Designing an antibody Fv against a bacterial antibiotic biosynthesis monooxygenase

This site on a bacterial antibiotic biosynthesis monooxygenase poses a problem of mixed chemistry. Greasy side chains lie among charged ones and polar backbone groups, spread over helices, strands and loops. A binder has to fit that surface while compensating for the water it strips from polar atoms.

Target sequence: MNAHKVIIAGWFTVDPSKRDEVVKAHEDLVKRARQTPGCLDLAITADPVDPARINNFEFWQSEEDLQSFRAVANPPKQITPMLRVEMLKHEIDKSGPPF

Starting Fv: VH: EVQLVESGGGLVQPGGSLRLSCAASGFTFSNYGMNWVRQAPGKGLEWVGEIRTRRGKETTHYAESVKGRFTISRDDSKNSLYLQMNSLKTEDTAVYYCARGIEFTPEGIRFNGIMDPWGQGTTVTVSS VL: DIVMTQTPLSLSVTPGQPASISCKSSQSLDFGFAYLLLNWVLQKPGQSPQRLIYEASFRDSGVPDRFSGSGSGTDFTLKISRVEAEDVGVYYCMQTLEPPTFGQGTKLEIK

Here is the predicted structure of the unmutated complex.
């Protein structure tokens, strides 16, 4: 049975005076995720236009790999509440070179 | 001021029907999913069901204990949430609360408004 | 369904002493590696429920700083550093990752 690859993509906002601190706090999680089997990529980054916005991109070999990492992720302590969010899970039928 | 006010509770015999209302004010009702939660006398809180926004196709979800007997609806033009209860049983006796759910707007979802506020409740008694 | 399990179900505390309530969920409440969708709700005697803490650790407006929430993954704790008479009532944990479910409640009384 072929499990679909999974992308979790979107953004959330926080108090803009705390945004960079929140991004920085995720450095260790991002490093650990990128070294995890089944994580094809993960990025949690400051938005270059909106000073409150943090962008999230996760690419997983399977839903099972995603759930396995979430169980041991040990994310950073929350610094400030999340204000707004838009996040979607995409199940991928096919992936390959862009050209 | 954000307010939710339930009404329509009362005494009804087993097998009967009752319709509860929840009037909302102080916020943009059409942007929020809404919940019904109940509390039997001397017992804890039990989620009854939810209805999503028009953007969420006004989909509903129900606790297994009420599925098929209860129907949640909303009227955004009247800022009102409804609970139609049919085939009532004695175990449906409870105080029924409405509670505000997830905000859905073009600018995203706001989580810090989930299950806040709660109404003051309306009492339903199912007894012969 | 996400099952929420609270311990203890009842707690009798001398005024001025700390109290601690545990809540366990049947699956992780983590959202986006950033936030835990766990809330604490207090129902004081004769009143409707009121939220105290959202996202596991943030106090709602007007909630005294003697209340604190913490947790990770599936294990959550509400602590009251020094219990006061006004703190009596039933405390519920509640998850909002899926359609809401509640713990059984913990009744706090003054000894």
């Amino acid at each position: 049975m072929n499990a679909h690859k999974v992308i979790i993509a979107g953004w959330f906002t926080v108090d803009p005076s705390k945004r960079d601190e929140v991004v920085k706090a995720h450095e260790d999680l991002v490093k650990r995720a990128r070294q995890t089997p089944g994580c094809l990529d993960l990025a949690i980054t400051a938005d270059p236009v909106d000073p409150a916005r943090i962008n999230n991109f996760e690419f997983w070999q399977s839903e099972e790999d995603l759930q396995s990492f979430r169980a041991v992720a040990n994310p950073p302590k929350q610094i400030t509440p999340m204000l707004r969010v838009e996040m979607l899970k995409h199940e991928i039928d096919k992936s390959g070179p862009p050209f | 001021e954000v307010q939710l006010v339930e009404s329509g509770g009362g005494l009804v015999q087993p097998g009967g029907s009752l319709r509860l209302s929840c009037a909302a004010s102080g916020f943009t009702f059409s942007n929020y999913g809404m919940n019904w939660v109940r509390q039997a006398p001397g017992k804890g809180l039990e989620w009854v069901g939810e209805i999503r926004t028009r953007r969420g196709k006004e989909t509903t979800h129900y606790a297994e204990s009420v599925k098929g007997r209860f129907t949640i609806s909303r009227d955004d033009s009247k800022n009102s949430l409804y609970l139609q209860m049919n085939s009532l049983k004695t175990e449906d006796t409870a105080v029924y609360y409405c509670a505000r759910g997830i905000e859905f707007t073009p600018e995203g979802i706001r989580f810090n408004g989930i299950m806040d506020p709660w109404g003051q409740g309306t009492t339903v008694t199912v007894s012969s | 369904d996400i099952v929420m399990t609270q311990t203890p179900l009842s707690l009798s505390v001398t005024p001025g002493q700390p109290a601690s309530i545990s809540c366990k969920s049947s699956q992780s409440l983590d959202f986006g590696f950033a936030y835990l969708l766990l809330n604490w709700v207090l129902q004081k005697p004769g009143q409707s429920p009121q939220r105290l803490i959202y996202e596991a650790s943030f106090r709602d407006s007007g909630v005294p700083d003697r209340f604190s929430g913490s947790g990770s993954g599936t294990d959550f704790t509400l602590k009251i550093s020094r219990v006061e008479a006004e703190d009596v009532g039933v405390y519920y944990c509640m998850q909002t990752l899926e359609p809401p479910t509640f713990g059984q409640g913990t009744k706090l009384e003054i000894k």

Every structure and every effect on binding described here is computed, not measured. Numbering runs sequentially along each chain, without an antibody scheme. Binder residues are marked heavy or light, and all others belong to the target. Each candidate is made from, and compared with, the best design so far.

1. Does light D30R weaken or strengthen binding to the target? Result: It strengthens predicted binding. The aspartate in CDR-L1 only grazes target R70 and P75, whereas arginine rests against P75 and makes a backbone hydrogen bond to R70. These gains apparently outweigh the contacts lost nearby, those of light F33 with H26 and R70 and of light A34 with F12. The replacement is carried forward.

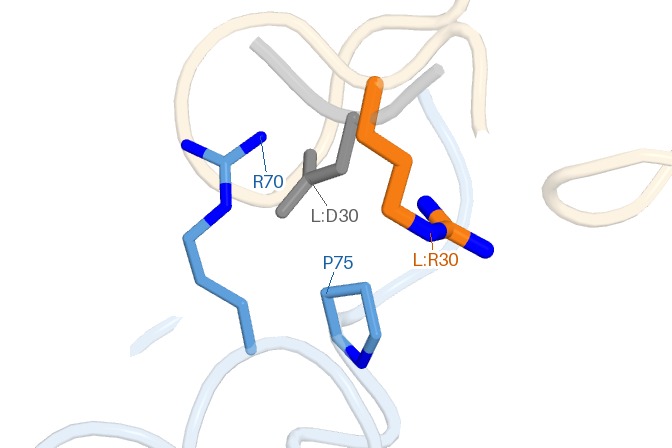
Light D30R beside target R70 and P75, with the old side chain gray, the new one orange and target residues blue. Here and below, any dashes link polar atoms that lie close in one sampled model; the description keeps to bonds found in a majority of the models.

2. In which direction, if any, does light F33L move binding? Result: Downward; predicted binding deteriorates. This CDR-L1 phenylalanine sits among target L29, L42, E58, F69 and A73. Leucine keeps all but A73, and light F31 gains M87, yet the heavy E103 salt bridge to R84 and the light E55 hydrogen bond to Q78 disappear. The smaller side chain probably fills this largely hydrophobic pocket less well.

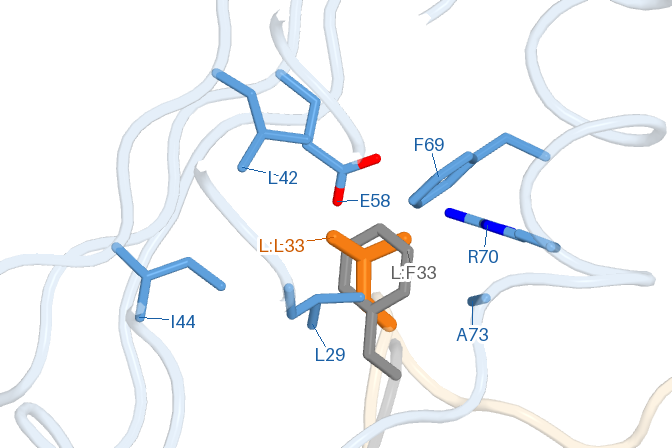
Light F33L among target L29, L42, E58, F69 and A73.

3. Does the heavy E107M + light F33Q variant bind more tightly than the best design so far? Result: No; predicted binding is far weaker. Heavy E107 in CDR-H3 only brushes W11 and R84, while light F33 occupies the pocket. The variant cannot be placed reliably, so its contacts are unknown. A polar amide in greasy surroundings is a plausible cause, but the two replacements are not separated.

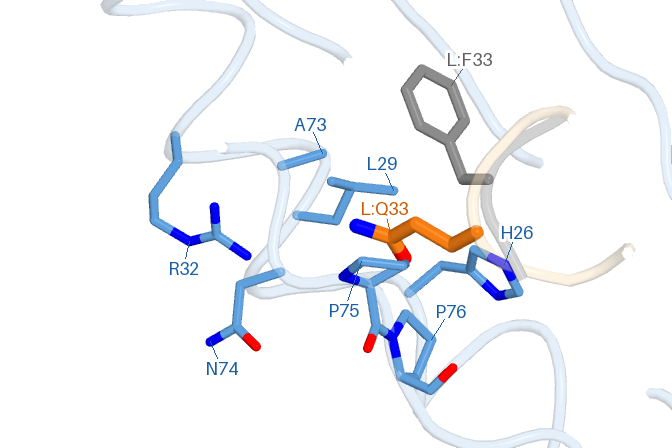
Light F33Q, laid onto the earlier design's pose, near target H26, L29, A73 and P75.

4. Does heavy F111W + light F31I + light F58L disrupt association with the target? Result: Yes, modelled association is severely disrupted. Beforehand, heavy F111 and light F31 share target M82 and V85, and light F58 in CDR-L2 lies along the loop from Q78 to P81. Reshaping all three may spoil a close fit, although no trustworthy structure emerges to show how.

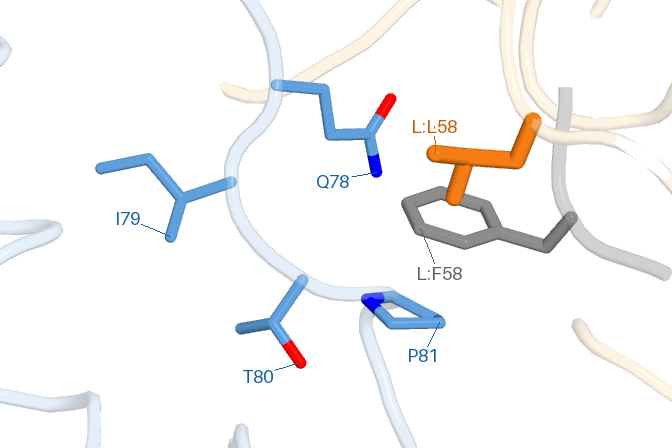
Light F58L beside target Q78, I79, T80 and P81.

5. Which bin fits heavy R110L + light Y54M: stronger binder, weaker binder or no change? Result: No appreciable change is predicted. Leucine removes a positive charge in CDR-H3 from beside target R84 and leans on L83. Methionine takes over the framework tyrosine's contact with P81. The effects may be small or may cancel, and neither replacement is kept.

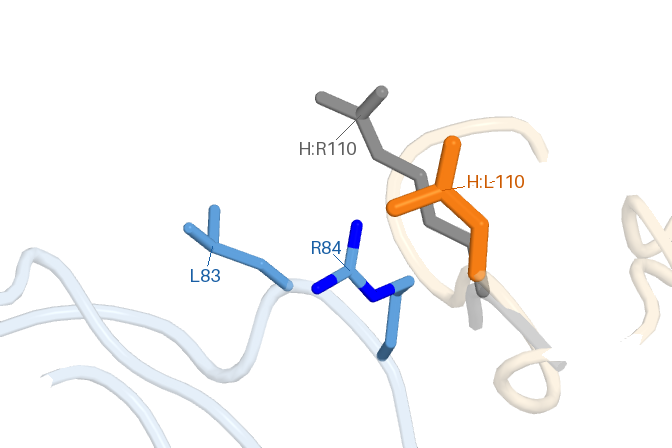
Heavy R110L beside target L83 and R84.

6. Does heavy T105D + light Y35F weaken or strengthen binding? Result: It greatly strengthens predicted binding. In CDR-H3, aspartate turns a hydrogen bond with target R84 into a salt bridge. In CDR-L1, phenylalanine keeps the tyrosine's contacts with F12, Q78 and M82 while shedding a hydroxyl that may be costly to bury. This comparison cannot divide the credit, and both replacements are carried forward.

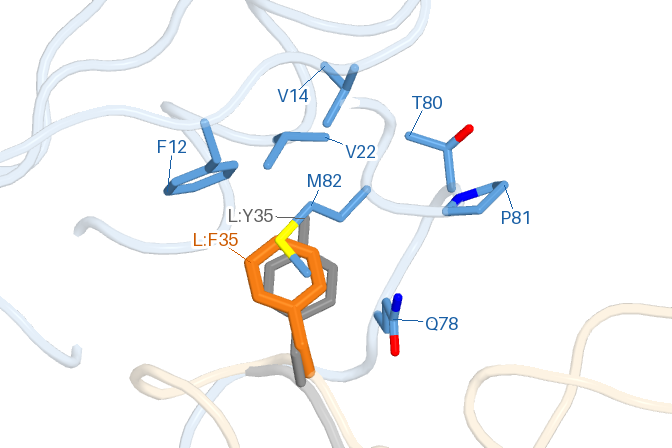
Light Y35F among target F12, V14, Q78, P81 and M82.

7. Which way, if at all, does binding shift with heavy D105T? Result: Downward; computed binding deteriorates. The salt bridge gives way to a marginal contact with target R84, and heavy R110 stops resting against that residue. This lone reversal shows that the aspartate contributes, most likely through its charge, so it stays.

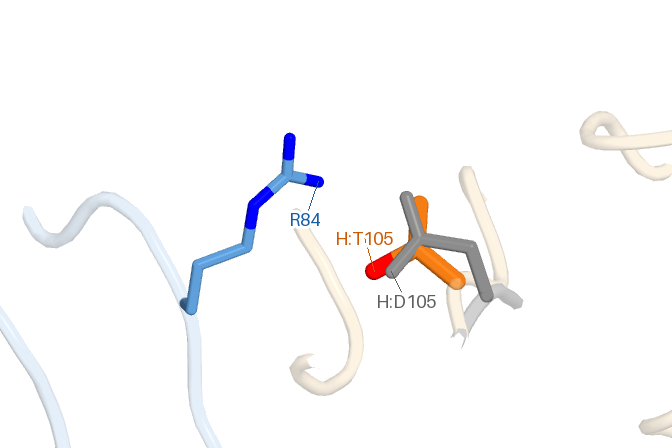
Heavy D105T beside target R84.

8. Does heavy R110D + light F58Y give tighter binding than the best design so far? Result: No; binding is predicted to be weaker. Aspartate stays against target R84 and removes the like charge. Tyrosine adds hydrogen bonds to the backbone of Q78 and T80 but loses I79. These mostly attractive contacts do not readily explain the decline, though new hydrogen bonds need not repay the cost of displacing water.

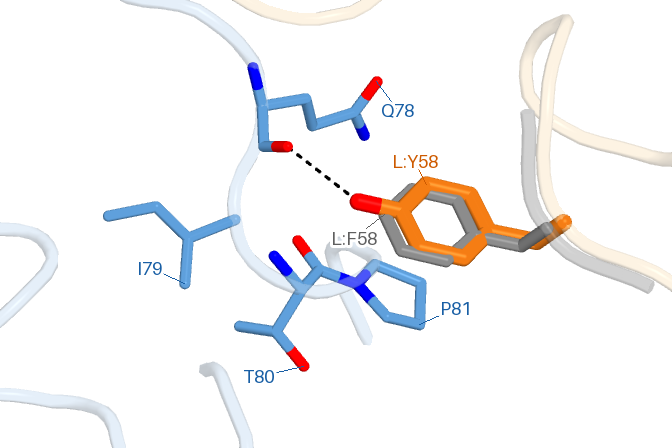
Light F58Y along target Q78, I79, T80 and P81.

9. Does light L36D disrupt the binder's association with the target? Result: No, predicted association is essentially unaffected. A glancing contact between this CDR-L1 position and target Q78 becomes a backbone hydrogen bond. Light F33 also regains H26 and R70, and light A34 regains F12. The added contacts bring no clear benefit, and the replacement is not adopted here.

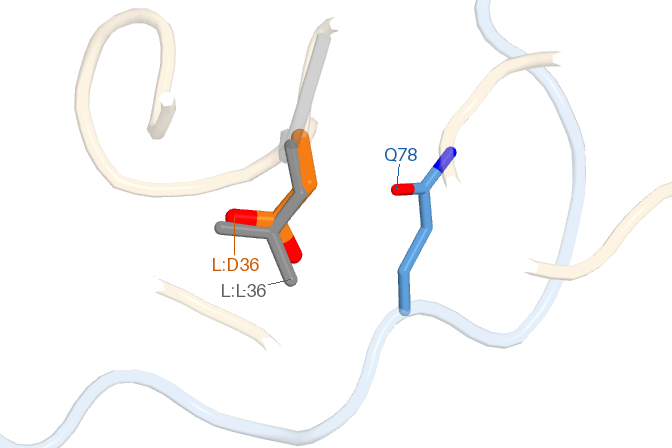
Light L36D beside target Q78.

10. Is heavy F111W + light F33N + light E55I a stronger binder, a weaker binder or no different? Result: A much weaker binder, by prediction. The replacements enlarge the ring against target M82 and V85, make the pocket residue small and polar, and remove the CDR-L2 carboxylate that hydrogen-bonds to Q78 and the M82 backbone. Any of these could hurt, and the modelled complex is too uncertain to say which.

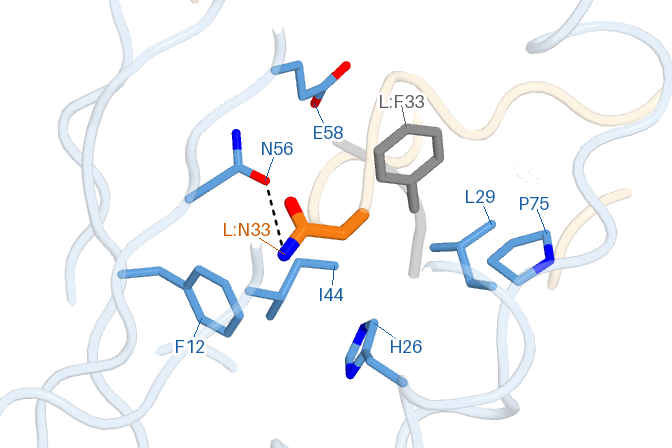
Light F33N with target F12, H26, L29, I44 and E58.

11. Does heavy R110E + light F58V weaken or strengthen binding? Result: It sharply weakens predicted binding. Glutamate forms a salt bridge with target R84, but heavy D105 loses its own, so one bridge merely replaces another. Valine reaches only P81 of the loop that phenylalanine covers, and light Y54 loses P81. Reduced loop coverage and competition for R84 may both contribute.

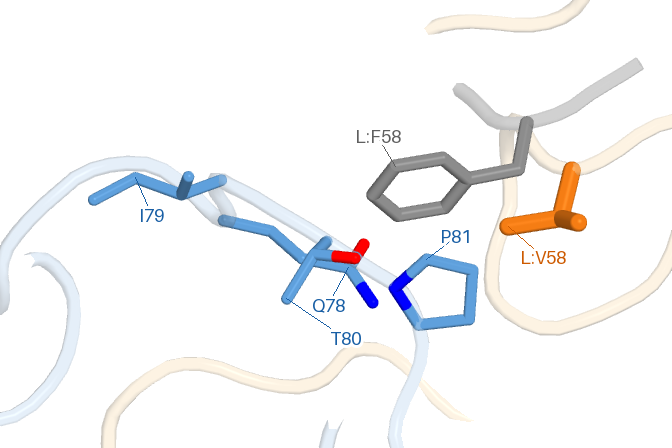
Light F58V beside target Q78, I79, T80 and P81.

12. What is the direction of any change in binding for light F31T + light G32P + light F35Y? Result: Steeply downward in the prediction. Threonine removes a ring from target M82 and V85, proline constrains a backbone that hydrogen-bonds to R70, and tyrosine returns a hydroxyl to the ring against F12. CDR-L1 may lose its fit, but without a dependable structure this remains conjecture.

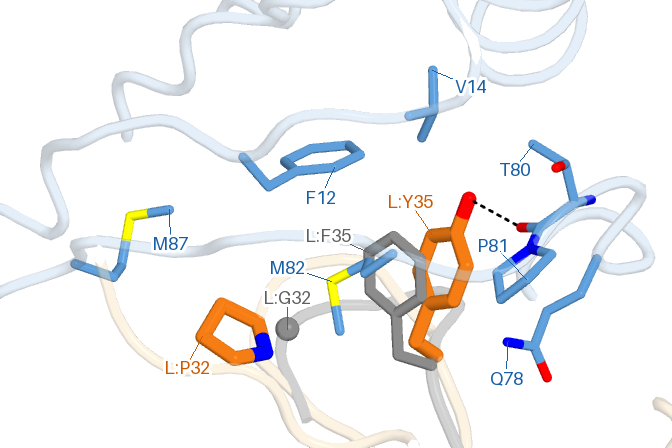
Light F35Y and light G32P with target F12, Q78, M82 and M87.

13. Does the light R30F + light F33W + light E55M variant bind more tightly than the best design so far? Result: No; modelled binding is weaker. Phenylalanine preserves the contacts with target R70 and P75. Tryptophan extends to W60 and L66 and hydrogen-bonds to E58, while methionine gives up the hydrogen bond to the M82 backbone. Heavy E103 also loses its bridge to R84. A fuller pocket is evidently not enough to carry this combination.

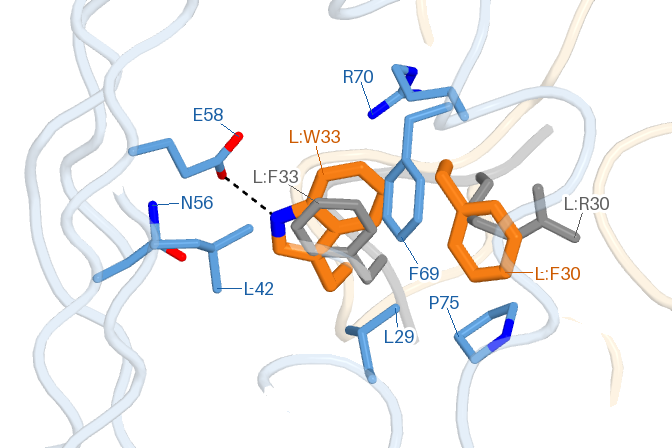
Light F33W and light R30F with target L29, L42, E58, F69, R70 and P75.

14. Does heavy D105E + heavy G108F + heavy N112S disrupt association? Result: No, computed association is about the same. Neither glutamate nor serine holds a steady contact, the salt bridges to target R84 vanish, and heavy I109 loses its backbone pairing with V85. In exchange, phenylalanine lies against L88, and both it and heavy E107 make backbone hydrogen bonds to E86. CDR-H3 seems to find a comparable arrangement, which is not carried forward.

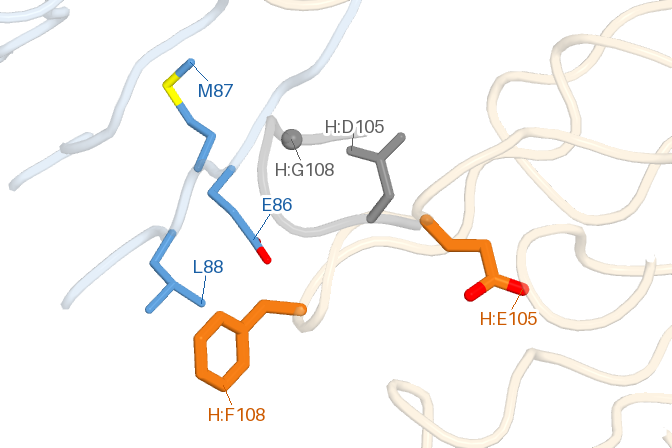
Heavy G108F and heavy D105E near target E86, M87 and L88, with the old binder laid onto the new pose.

15. Where does heavy R55Y + heavy E107M + light Y54L belong: stronger binder, weaker binder or no change? Result: Weaker binder, as modelled. Tyrosine abandons a CDR-H2 salt bridge with target E86 and finds no stable partner. Methionine only skims E86, and leucine retains P81. The missing bridge is the likeliest explanation, although it is not tested alone.

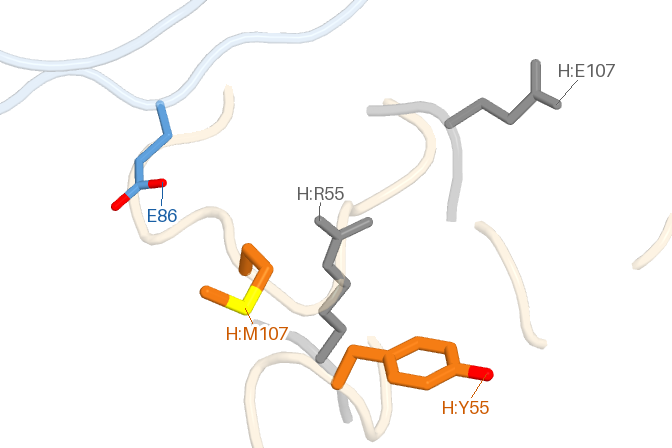
Heavy E107M and heavy R55Y near target E86, with the old binder laid onto the new pose.

16. Does heavy G108D + light L36A + light Y54W weaken or strengthen binding? Result: It greatly weakens predicted binding. Locally little changes: aspartate has no lasting partner, alanine still grazes target Q78, and tryptophan still meets P81. However, heavy E103 and heavy D105 lose their bridges to R84, and heavy I109 loses its backbone pairing with V85. This suggests that CDR-H3 shifts, with too little compensation from its new contacts at R84 and E86.

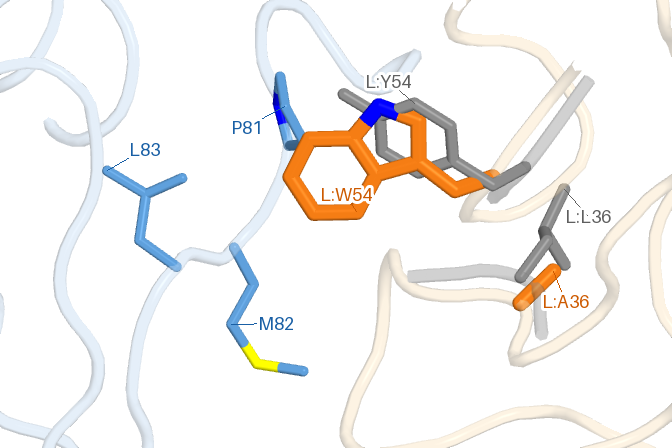
Light Y54W and light L36A with target P81, M82 and L83.

17. In which direction, if any, does heavy R110S + light A34L + light L36D move binding? Result: Upward; predicted binding improves. Serine removes the like charge beside target R84 and hydrogen-bonds to the L83 backbone. Leucine nestles against F12, H26 and I54, where alanine has little reach, and aspartate makes a backbone hydrogen bond to Q78. Since light L36D alone is neutral, the gain probably involves one or both of its companions. All three are carried forward.

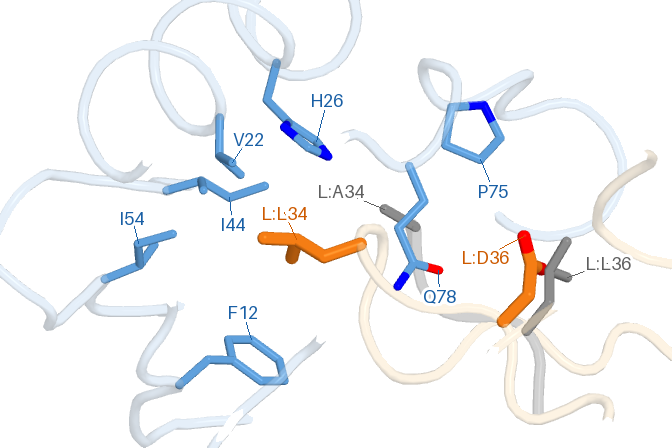
Light A34L and light L36D among target F12, H26, I54 and Q78.

18. Does light R30K + light D36S + light F58M give tighter binding than the best design so far? Result: No; binding is expected to be weaker. Lysine keeps the charge but loses arginine's hydrogen bond to the target P76 backbone and scarcely meets P75. Serine drops the bond to Q78, and methionine misses I79. Several small losses along one target loop plausibly add up, and the replacements are not kept.

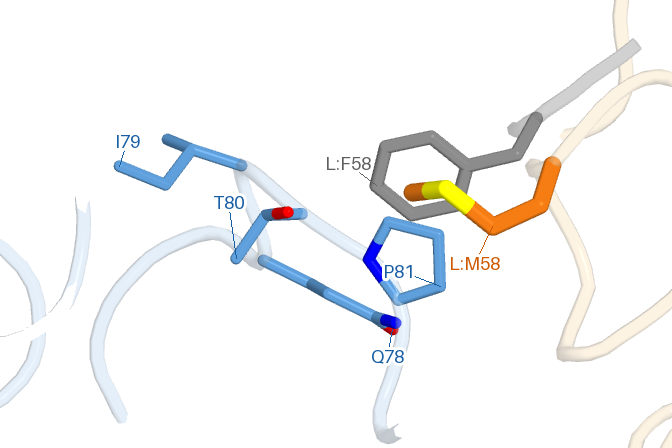
Light F58M along target Q78, I79, T80 and P81.

The best design overall is candidate 17, which is predicted to bind far better than the start and has a confidently modelled interface. It carries heavy T105D + heavy R110S + light D30R + light A34L + light Y35F + light L36D.

Final Fv: VH: EVQLVESGGGLVQPGGSLRLSCAASGFTFSNYGMNWVRQAPGKGLEWVGEIRTRRGKETTHYAESVKGRFTISRDDSKNSLYLQMNSLKTEDTAVYYCARGIEFDPEGISFNGIMDPWGQGTTVTVSS VL: DIVMTQTPLSLSVTPGQPASISCKSSQSLRFGFLFDLLNWVLQKPGQSPQRLIYEASFRDSGVPDRFSGSGSGTDFTLKISRVEAEDVGVYYCMQTLEPPTFGQGTKLEIK

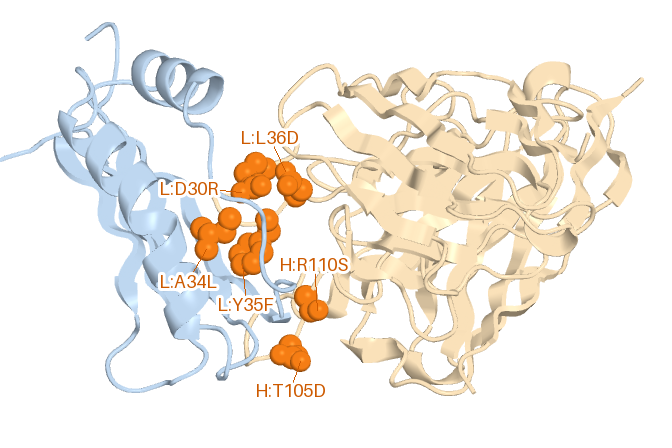
The whole final complex, with the target pale blue, the binder pale orange and side chains that differ from the start as orange spheres.

Against this target, the predictions favor a hydrophobic CDR-L1. Phenylalanine at light 33 suits the pocket formed by target L29, L42, E58, F69 and A73 better than leucine does. Light F31, light L34 and light F35 gather around F12, and heavy F111 helps cover M82 and V85, although their separate contributions are untested.

Along the target loop from P75 to M82, the predictions favor arginine over aspartate at light 30. The best design also keeps light E55 for hydrogen bonding and light F58 for broad, flat contact. Every candidate that replaces either fares worse, always alongside other replacements.

Near target R84, the favored arrangement is acidic side chains at heavy 103 and heavy 105, a small neutral one at heavy 110, and backbone pairing between heavy I109 and V85. The evidence is most direct for heavy D105, though a rearranged loop can do about as well without its bridge.

The predictions argue against combinations that put polar residues in the pocket, shrink the aromatic rings, or give up salt bridges to R84 or E86 without compensation. Extra acid at heavy 110 appears only in losing candidates, and additional contacts alone do not ensure stronger predicted binding.